# Sequence changes in a minibinder against a YslB family protein

The target was a YslB family protein from Lactobacillaceae.

Target sequence: MNQELYQKFITNPEIKQNWPAALLRDGVISDLLGEDIHSILYWAGKSMARKYATTNPADLITFFEQSGLGHLTIQSENKTAIEWLIDGPIVNARLAVNADADFMFEAGLLAQSVEQQRGLISEAELNKKSVKKGSVVITVHIDPKNTTDEFETVAPFSVISNRKEQPVEQEPMPNQPTNEAVDQHQDQKTK

Starting binder sequence: NRPNYIPGLGRKLREGQREVKELARELDPDDPDALDAALAQTDDTMEEWREILRENGYDVDDD

Modelled complex:
């Protein structure tokens, strides 16, 4: 698995730079944690969303892609649900190596981000019927009757879009890594 | 919810981190900065995982 995962990433120029994060997640951490990985990843995704509290879907999409999690789009949206499609070469590579690759980190990130943006209790589920070659659908269910009391972000997270001049009034979070790996330098030298 | 204990988890995490960094050093990147970035990304990613595991009750520094 580790060698196959390594080879799948390193031979694709579009995702080559993501191979350390992919190998650590799917090769090292998943192997050590076994069955516990699913709930830990859901919690970790929610924790990431609290640290990087995006304020709108466009910023969430940008941050998701910057974090090396895949290409993210909204398939459908209403007051009680958002269907998120994750695809692209990273997702394709992970599924090609392991058809049962885990996506609970992505689910937790999406659920908590939506909850923070809407102010309503939200939880995600993987749509198992929708798992296909190179794509995954995650539905975030939003409870319109249940406001969240735990939305206690210190400040909105400012997503960097490679602008030459920074916005002046941004209030970034105190901790500013860019993916599930903590990049403590917030630099994006190339991704 | 459950007691979270994996014997030697800290040692096993260090071994996995070392293996990934060794793969990075065996590469011949087009850009010397790419090697440095891969090594730093490996260290930063693993530290994020250690923090996640600590918050879930795992001892990540044993052995």
């Amino acid at each position: 698995m580790n060698q196959e995962l390594y080879q799948k990433f390193i031979t694709n120029p579009e995702i080559k730079q993501n191979w350390p994060a992919a190998l650590l997640r799917d090769g090292v951490i998943s192997d050590l944690l076994g069955e516990d990985i699913h709930s830990i990843l859901y919690w970790a995704g929610k924790s990431m969303a609290r640290k990087y509290a995006t304020t709108n879907p466009a910023d969430l999409i940008t941050f998701f892609e910057q974090s090396g999690l895949g290409h993210l789009t909204i398939q459908s949206e209403n007051k009680t649900a958002i269907e998120w499609l994750i695809d692209g070469p990273i997702v394709n590579a992970r599924l090609a190596v392991n058809a049962d690759a885990d996506f609970m980190f992505e689910a937790g990130l999406l659920a908590q981000s939506v909850e923070q943006q809407r102010g309503l209790i939200s939880e995600a589920e993987l749509n198992k019927k929708s798992v296909k070659k190179g794509s995954v659908v995650i539905t975030v269910h939003i409870d319109p009757k249940n406001t969240t009391d735990e939305f206690e972000t210190v400040a909105p997270f400012s997503v960097i879009s490679n602008r030459k001049e920074q916005p002046v009034e941004q209030e970034p979070m105190p901790n500013q890594p860019t993916n599930e790996a903590v990049d403590q330098h917030q630099d994006q030298k190339t991704k | 919810n459950r007691p979270n204990y994996i014997p030697g988890l800290g040692r096993k995490l260090r071994e996995g981190q070392r293996e990934v960094k060794e793969l990075a050093r065996e590469l011949d990147p087009d850009d010397p900065d790419a090697l440095d970035a891969a090594l730093a990304q490996t260290d930063d990613t693993m530290e994020e995982w250690r923090e996640i595991l600590r918050e879930n009750g795992y001892d990540v520094d044993d052995d």

All structures and binding outcomes below were computed, and none was checked by experiment.

## Round 1: Ala24 to Lys, Glu51 to Arg

Changing binder Ala24 to Lys and Glu51 to Arg was predicted to be very harmful relative to the starting design, the first reference. In helix 1, Ala24 had rested against target Trp19, while Glu51 in helix 2 had grazed target Lys51. The variant could not be placed reliably. Lysine may have crowded the tryptophan, or arginine may have repelled the target's lysine.

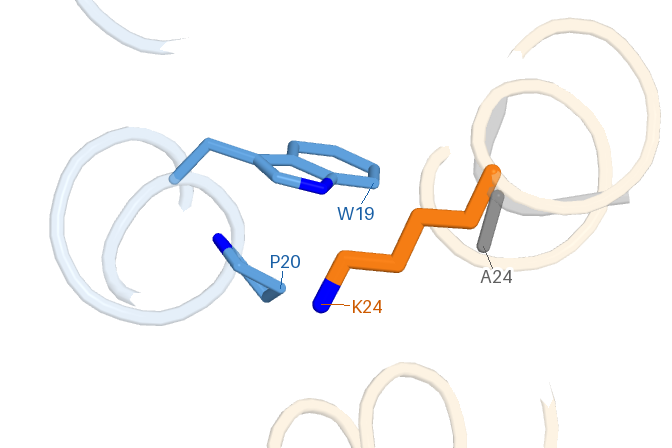
Ala24 to Lys, overlaid on the earlier pose near target Trp19 and Pro20, with the old side chain gray, the new one orange and target residues blue. Dashes in these pictures mark polar contacts in a single prediction; the text goes by what most predictions agree on, which may be fewer bonds.

## Round 2: Ile6 to Asp, Trp49 to Leu

With binder Ile6 changed to Asp and Trp49 to Leu, predicted affinity fell steeply. Loop residue Ile6 had contacted target Leu33, and Trp49 in helix 2 had spanned target Arg25, Ile29 and Leu41. No dependable pose emerged. Both a charge beside leucine and the loss of a broad ring could have disrupted nonpolar packing.

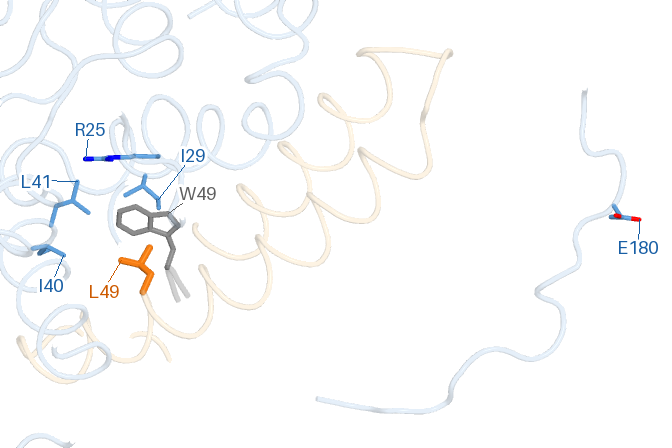
Trp49 to Leu, with target Arg25, Ile29, Ile40 and Leu41.

## Round 3: Ile52 to Val

Changing binder Ile52 to Val was predicted to diminish binding greatly. This helix 2 residue had packed against target Ala44, and the variant had no well-defined placement. Valine is shorter by one carbon and may have loosened the fit, although that one contact hardly explained so large an effect.

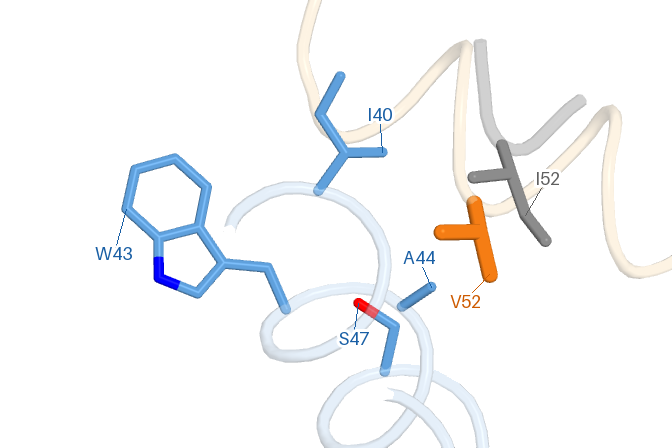
Ile52 to Val, with target Ile40, Trp43, Ala44 and Ser47.

## Round 4: Glu55 to Gln

Predicted affinity dropped sharply when binder Glu55 became Gln. The helix 2 glutamate had only brushed target Trp43, yet the model could no longer position the binder with confidence. Glutamine keeps the size but removes the charge, suggesting that the carboxylate mattered in a way the contacts did not reveal.

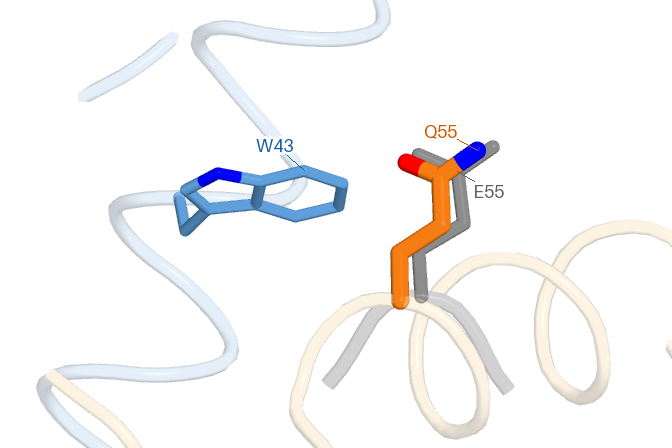
Glu55 to Gln, beside target Trp43.

## Round 5: Lys12 to Ile, Trp49 to Leu

Binder Lys12 to Ile, together with Trp49 to Leu, was predicted to be strongly harmful. Lys12 in helix 1 had lain against target Leu32, and Trp49 against target Arg25, Ile29 and Leu41. The variant's pose was unresolved. A second steep decline with Leu49 cast suspicion on it, but neither round tested it alone.

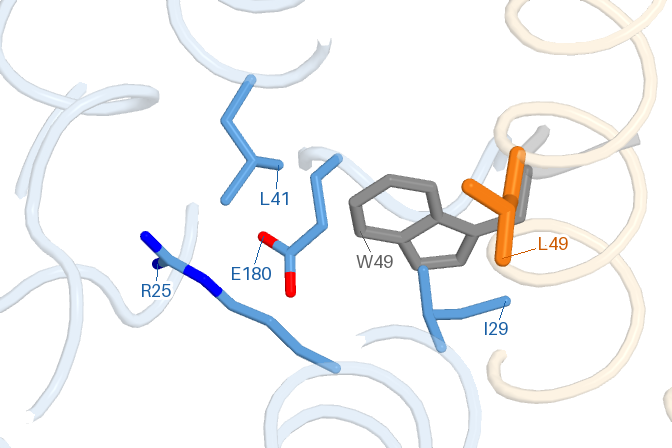
Trp49 to Leu, overlaid on the earlier pose near target Arg25, Ile29 and Leu41.

## Round 6: Thr45 to Glu, Met46 to Ile

Changing binder Thr45 to Glu and Met46 to Ile, both in helix 2, was predicted to diminish binding. Glu45 kept threonine's contact with target Leu24 and added target Ala21. Ile46 packed on Leu24, whereas methionine had only skimmed target Leu24 and Val28. These added contacts did not explain the decline, and the starting design remained the reference.

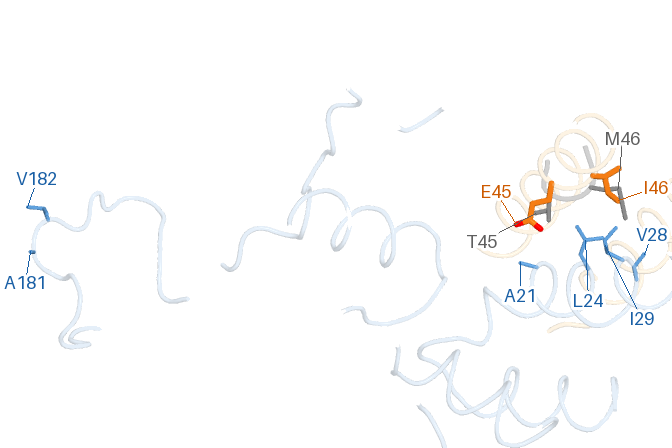
Thr45 to Glu and Met46 to Ile, with target Ala21, Leu24, Val28 and Ile29.

## Round 7: Gln41 to Asn, Thr42 to Ser

Predicted affinity fell far below the reference with binder Gln41 changed to Asn and Thr42 to Ser. In helix 2, Gln41 had lightly touched target Gln17, Pro20 and Ala21, and Thr42 had just reached target Pro20 and Leu24. No reliable complex was obtained. Each change removed a carbon, perhaps putting already marginal contacts out of reach.

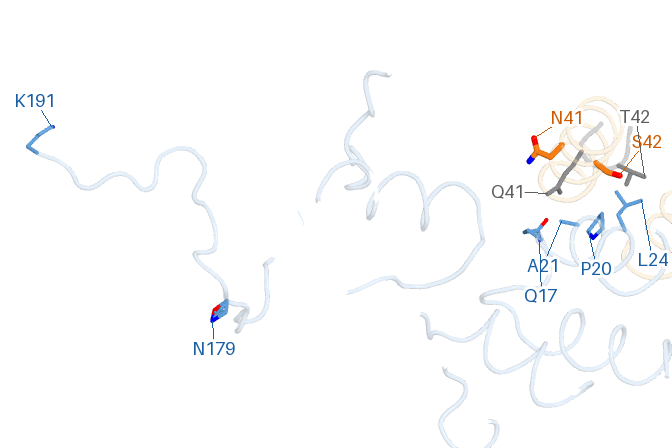
Gln41 to Asn and Thr42 to Ser, with target Gln17, Pro20, Ala21 and Leu24.

## Round 8: Asp28 to Tyr, Asn56 to Lys

Changing binder Asp28 to Tyr and Asn56 to Lys was predicted to boost binding, and the variant became the reference. Loop residue Asp28 had lacked a stable contact, whereas Tyr28 hydrogen-bonded to target Trp19. In helix 2, Lys56 packed against target Trp43, which asparagine had scarcely reached.

Binder Gln41 also gained packing on target Asn18 and a hydrogen bond to the backbone of target Ala21. Binder Met46 reached target Ile29, while binder Leu9 lost target Leu32. Longer side chains plausibly engaged the two tryptophans better, but their contributions could not be separated.

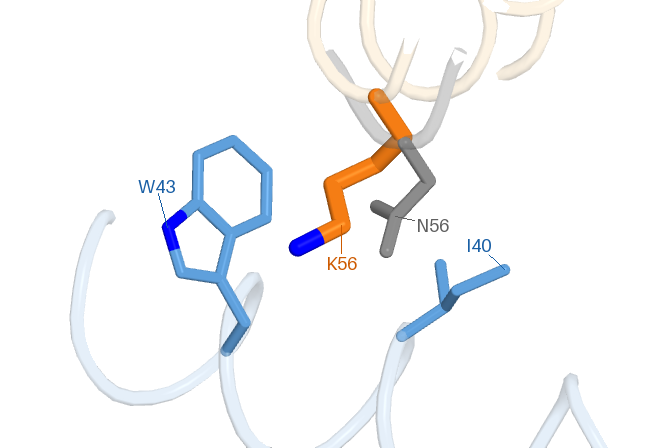
Asn56 to Lys, with target Ile40 and Trp43.

## Round 9: Lys12 to Ile, Glu26 to Tyr

Two helix 1 changes, binder Lys12 to Ile and Glu26 to Tyr, were predicted to be highly harmful. Lys12 had contacted target Leu32, while Glu26 had no consistent target partner. The variant's placement was uncertain. Branched isoleucine may have fitted less well than flexible lysine, although here, as in round 5, it accompanied another change.

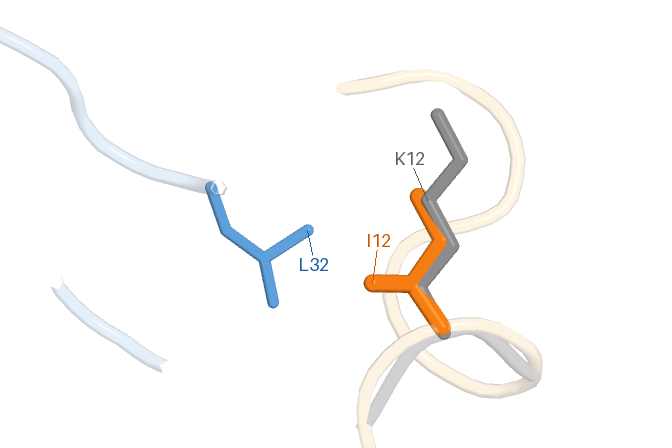
Lys12 to Ile, overlaid on the earlier pose beside target Leu32.

## Round 10: Thr45 to His, Trp49 to Met

Changing binder Thr45 to His and Trp49 to Met was predicted to be harmless but brought no gain, so the reference stood. His45 retained target Ala21 but lost Leu24. Met49 retained target Ile29 but lost Ile37 and Leu41. Binder Leu9, Thr42 and Ile52 gained packing on target Leu32, Leu24 and Trp43, respectively, which may have compensated. An aromatic ring at position 49 thus appeared dispensable in this setting.

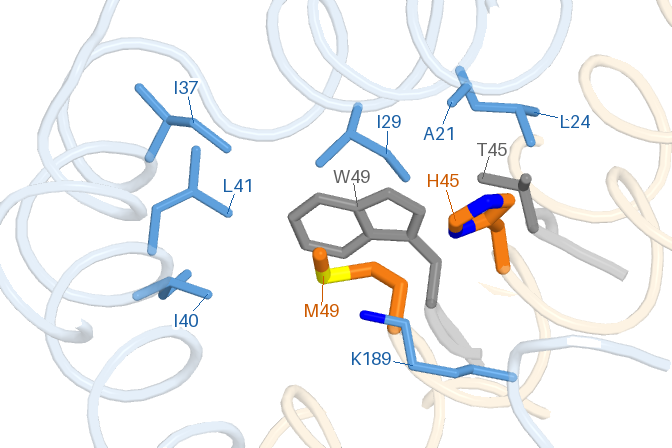
Trp49 to Met and Thr45 to His, with target Ala21, Leu24, Ile29, Ile37 and Leu41.

## Round 11: Ala34 to Glu, Ile52 to Val

Predicted affinity rose when binder Ala34 became Glu and Ile52 became Val, and both were carried forward. Position 34 in helix 2 made no lasting target contact before or after, and Val52 packed on target Ala44 as isoleucine had. The contacts therefore left the gain unexplained. Valine alone had been predicted to be very harmful in round 3, so its effect apparently depended on Glu34 or on the round 8 changes.

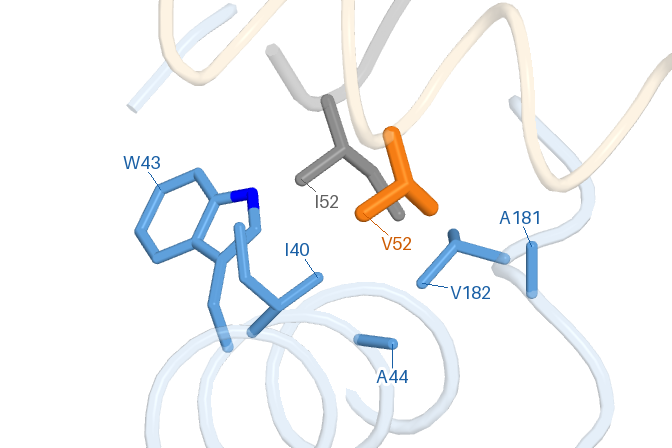
Ile52 to Val, with target Ile40, Trp43 and Ala44.

## Round 12: Val20 to Ile, Thr45 to Glu

Binder Val20 to Ile and Thr45 to Glu left predicted affinity about level and were not retained. In helix 1, Ile20 kept target Trp19, Pro20, Leu23 and Leu24 but lost Met1. Glu45 kept target Leu24 but lost Ala21.

Binder Gln41 lost its hydrogen bonds to target Asn18 and Ala21. Possibly offsetting this, binder Glu48 formed a salt bridge with target Lys51, binder Tyr58 hydrogen-bonded to target Asp36, and binder Ile6 packed on target Leu33.

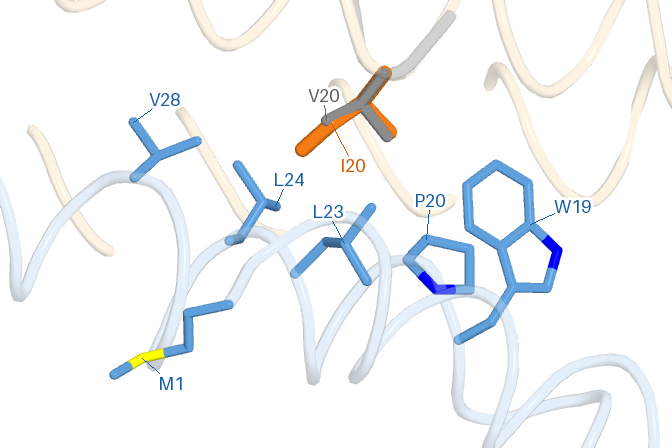
Val20 to Ile, with target Met1, Trp19, Pro20, Leu23 and Leu24.

## Round 13: Trp49 to Tyr

Changing binder Trp49 to Tyr was predicted to be helpful and gave a new reference. Tyrosine preserved packing on target Arg25, Ile29 and Leu41, giving up Ile37. Binder Ile6 gained target Leu33, and binder Tyr28 gained target Lys16. Binder Gln41 exchanged its contacts with target Asn18 for a hydrogen bond to the backbone of target Gln17, while binder Met46 lost target Ile29. The smaller ring may have covered the same patch while letting the binder settle more favorably.

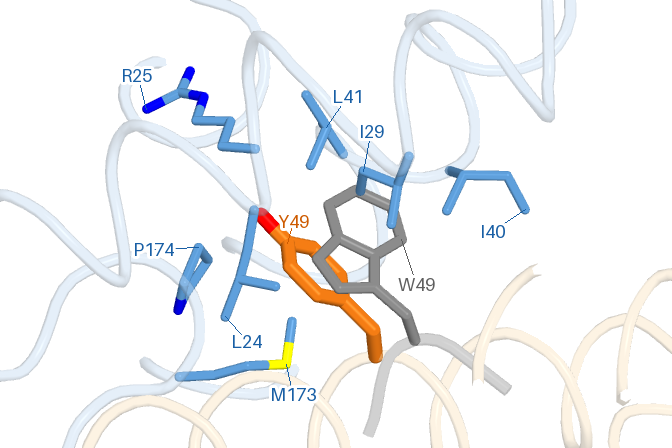
Trp49 to Tyr, with target Leu24, Arg25, Ile29, Ile40 and Leu41.

## Round 14: Ala38 to Glu, Gln41 to Tyr

Changing binder Ala38 to Glu and Gln41 to Tyr in helix 2 was predicted to diminish binding severely. Ala38 had grazed target Trp19 and Pro20, and Glu38 grazed Pro20 and Ala21. Gln41 had packed on target Pro20 and Ala21 and hydrogen-bonded to the backbone of Gln17 and Ala21. Tyr41 made only glancing contacts with target Ala21, Met48 and Ser67.

The binder shifted, and its Val20 lost target Met1 and Trp19. New interactions, including a salt bridge from binder Asp44 to target Lys51, apparently could not compensate. Either larger side chain might have caused the displacement.

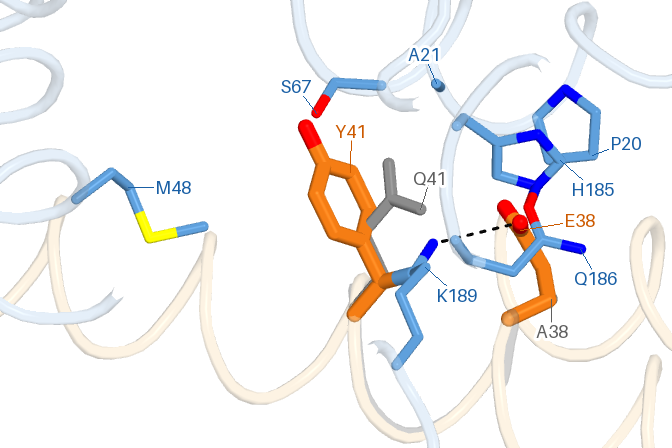
Gln41 to Tyr and Ala38 to Glu, with the old binder overlaid on the new pose near target Pro20, Ala21, Met48 and Ser67.

## Round 15: Ala38 to Asp

Binder Ala38 to Asp alone made predicted affinity fall sharply. Alanine had sat at the edge of target Trp19 and Pro20, and with aspartate no convincing pose was found. A carboxylate may have been poorly accommodated by these nonpolar rings, and aspartate also favors helices less than alanine does.

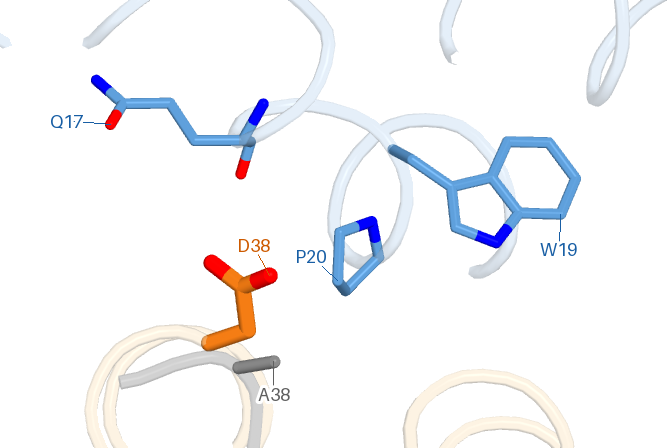
Ala38 to Asp, with target Gln17, Trp19 and Pro20.

## Round 16: Tyr49 to Trp, Lys56 to Asn

Returning binder Tyr49 to Trp and Lys56 to Asn was predicted to be harmful. Trp49 added target Ile37 to tyrosine's partners, and Asn56 packed on target Ile40 and Trp43 as lysine had. However, binder Glu48 and Glu51 lost their salt bridges with target Lys51, and binder Thr42 lost target Leu24. The result agreed with round 13 in favoring tyrosine, but did not establish a separate role for Lys56.

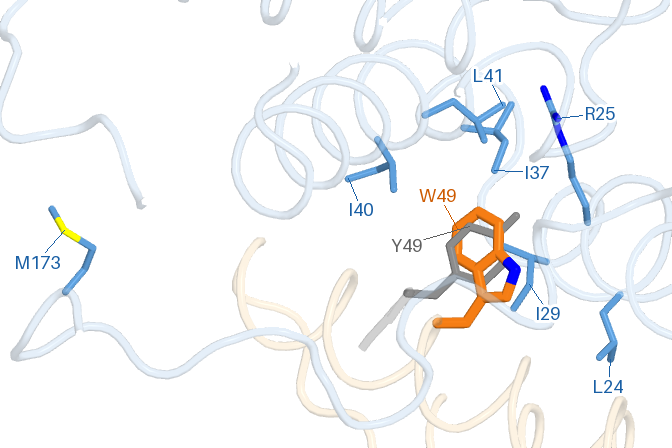
Tyr49 to Trp, with target Arg25, Ile29, Ile37 and Leu41.

## Round 17: Ala24 to Val

Changing binder Ala24 to Val was predicted to diminish binding substantially. Valine kept alanine's contact with target Trp19 and added Pro20, but binder Val20 and Leu27 both lost Trp19, and binder Glu19 lost target Met1. A salt bridge appeared between binder Glu34 and target Lys16. The extra bulk probably held helix 1 away from the tryptophan, consistent with the lysine variant in round 1.

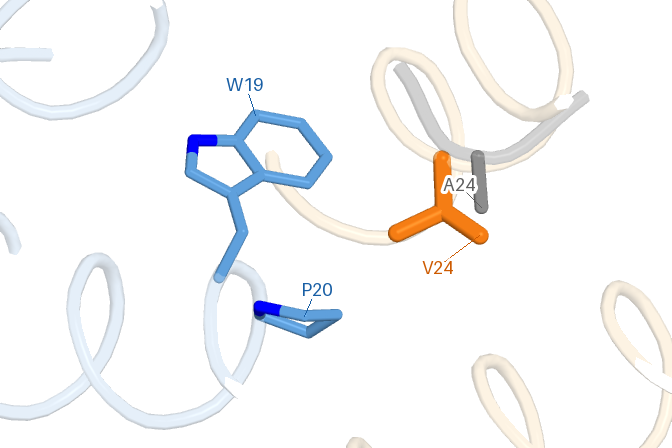
Ala24 to Val, with target Trp19 and Pro20.

## Round 18: Ala38 to Gly, Leu53 to Tyr

Binder Ala38 to Gly with Leu53 to Tyr was predicted to be very harmful and was not kept. Ala38 had bordered target Trp19 and Pro20, while Leu53 in helix 2 had packed against target Leu33 and Ile40. The variant had no trustworthy pose. Glycine may have destabilized the helix, or tyrosine may have overfilled the leucine's site.

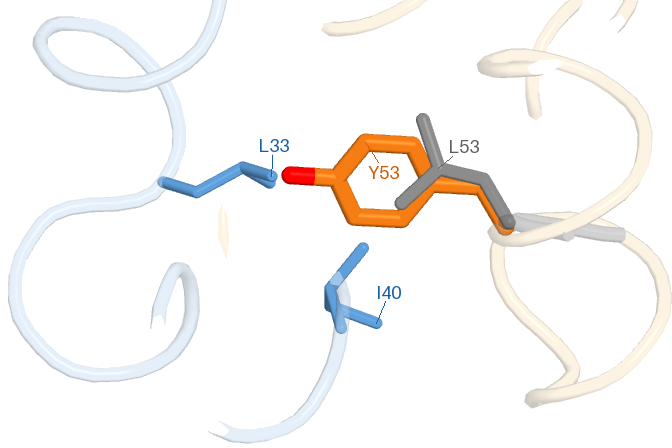
Leu53 to Tyr, overlaid on the earlier pose near target Leu33 and Ile40.

## The final design

The best design came from round 13 and carried Asp28 to Tyr, Ala34 to Glu, Trp49 to Tyr, Ile52 to Val and Asn56 to Lys. Its interface was modelled with confidence, and its predicted binding was far better than that of the starting design.

Final binder sequence: NRPNYIPGLGRKLREGQREVKELARELYPDDPDELDAALAQTDDTMEEYREVLREKGYDVDDD

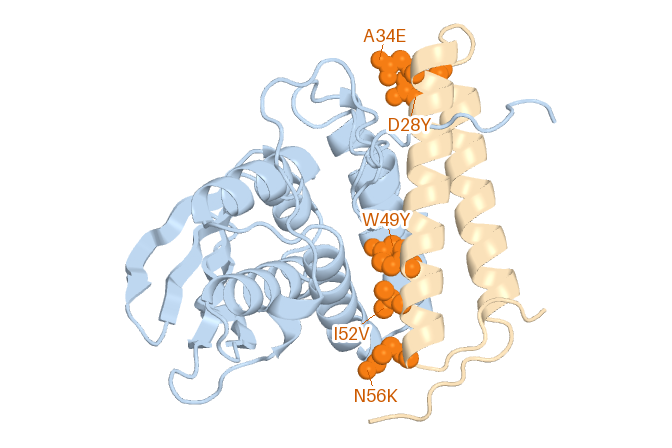
The final complex, with the target pale blue, the binder pale orange and side chains differing from the start as orange spheres.

## What the predictions favored

The predictions favored a largely nonpolar interface. Binder Val20, Leu23, Ala24 and Leu27 surrounded target Trp19, to which binder Tyr28 added a hydrogen bond. Binder Leu9, Lys12 and Leu13 covered target Leu32, and binder Ile6, Leu53 and Tyr58 covered target Leu33. Against target Arg25, Ile29 and Leu41, binder position 49 did best with tyrosine. Binder Val52 and Lys56 lay against target Trp43, although valine's suitability depended on the surrounding sequence.

Polar contacts completed the modelled interface. Binder Gln41 hydrogen-bonded to the backbone of target Gln17 and Ala21, binder Glu55 to target Trp43, and binder Tyr58 to target Asp36. Binder Glu48 and Glu51 paired with target Lys51.

Single changes argued for keeping alanine at binder positions 24 and 38 and glutamate at 55, avoiding Val24, Asp38 and Gln55 in particular. Binder Asp6, Ile12, Asn41, Tyr41, Leu49, Arg51 and Tyr53 were also disfavored, though only as members of paired changes. Overall, the predictions favored preserving the close fit around target Trp19 over adding bulk for an extra contact.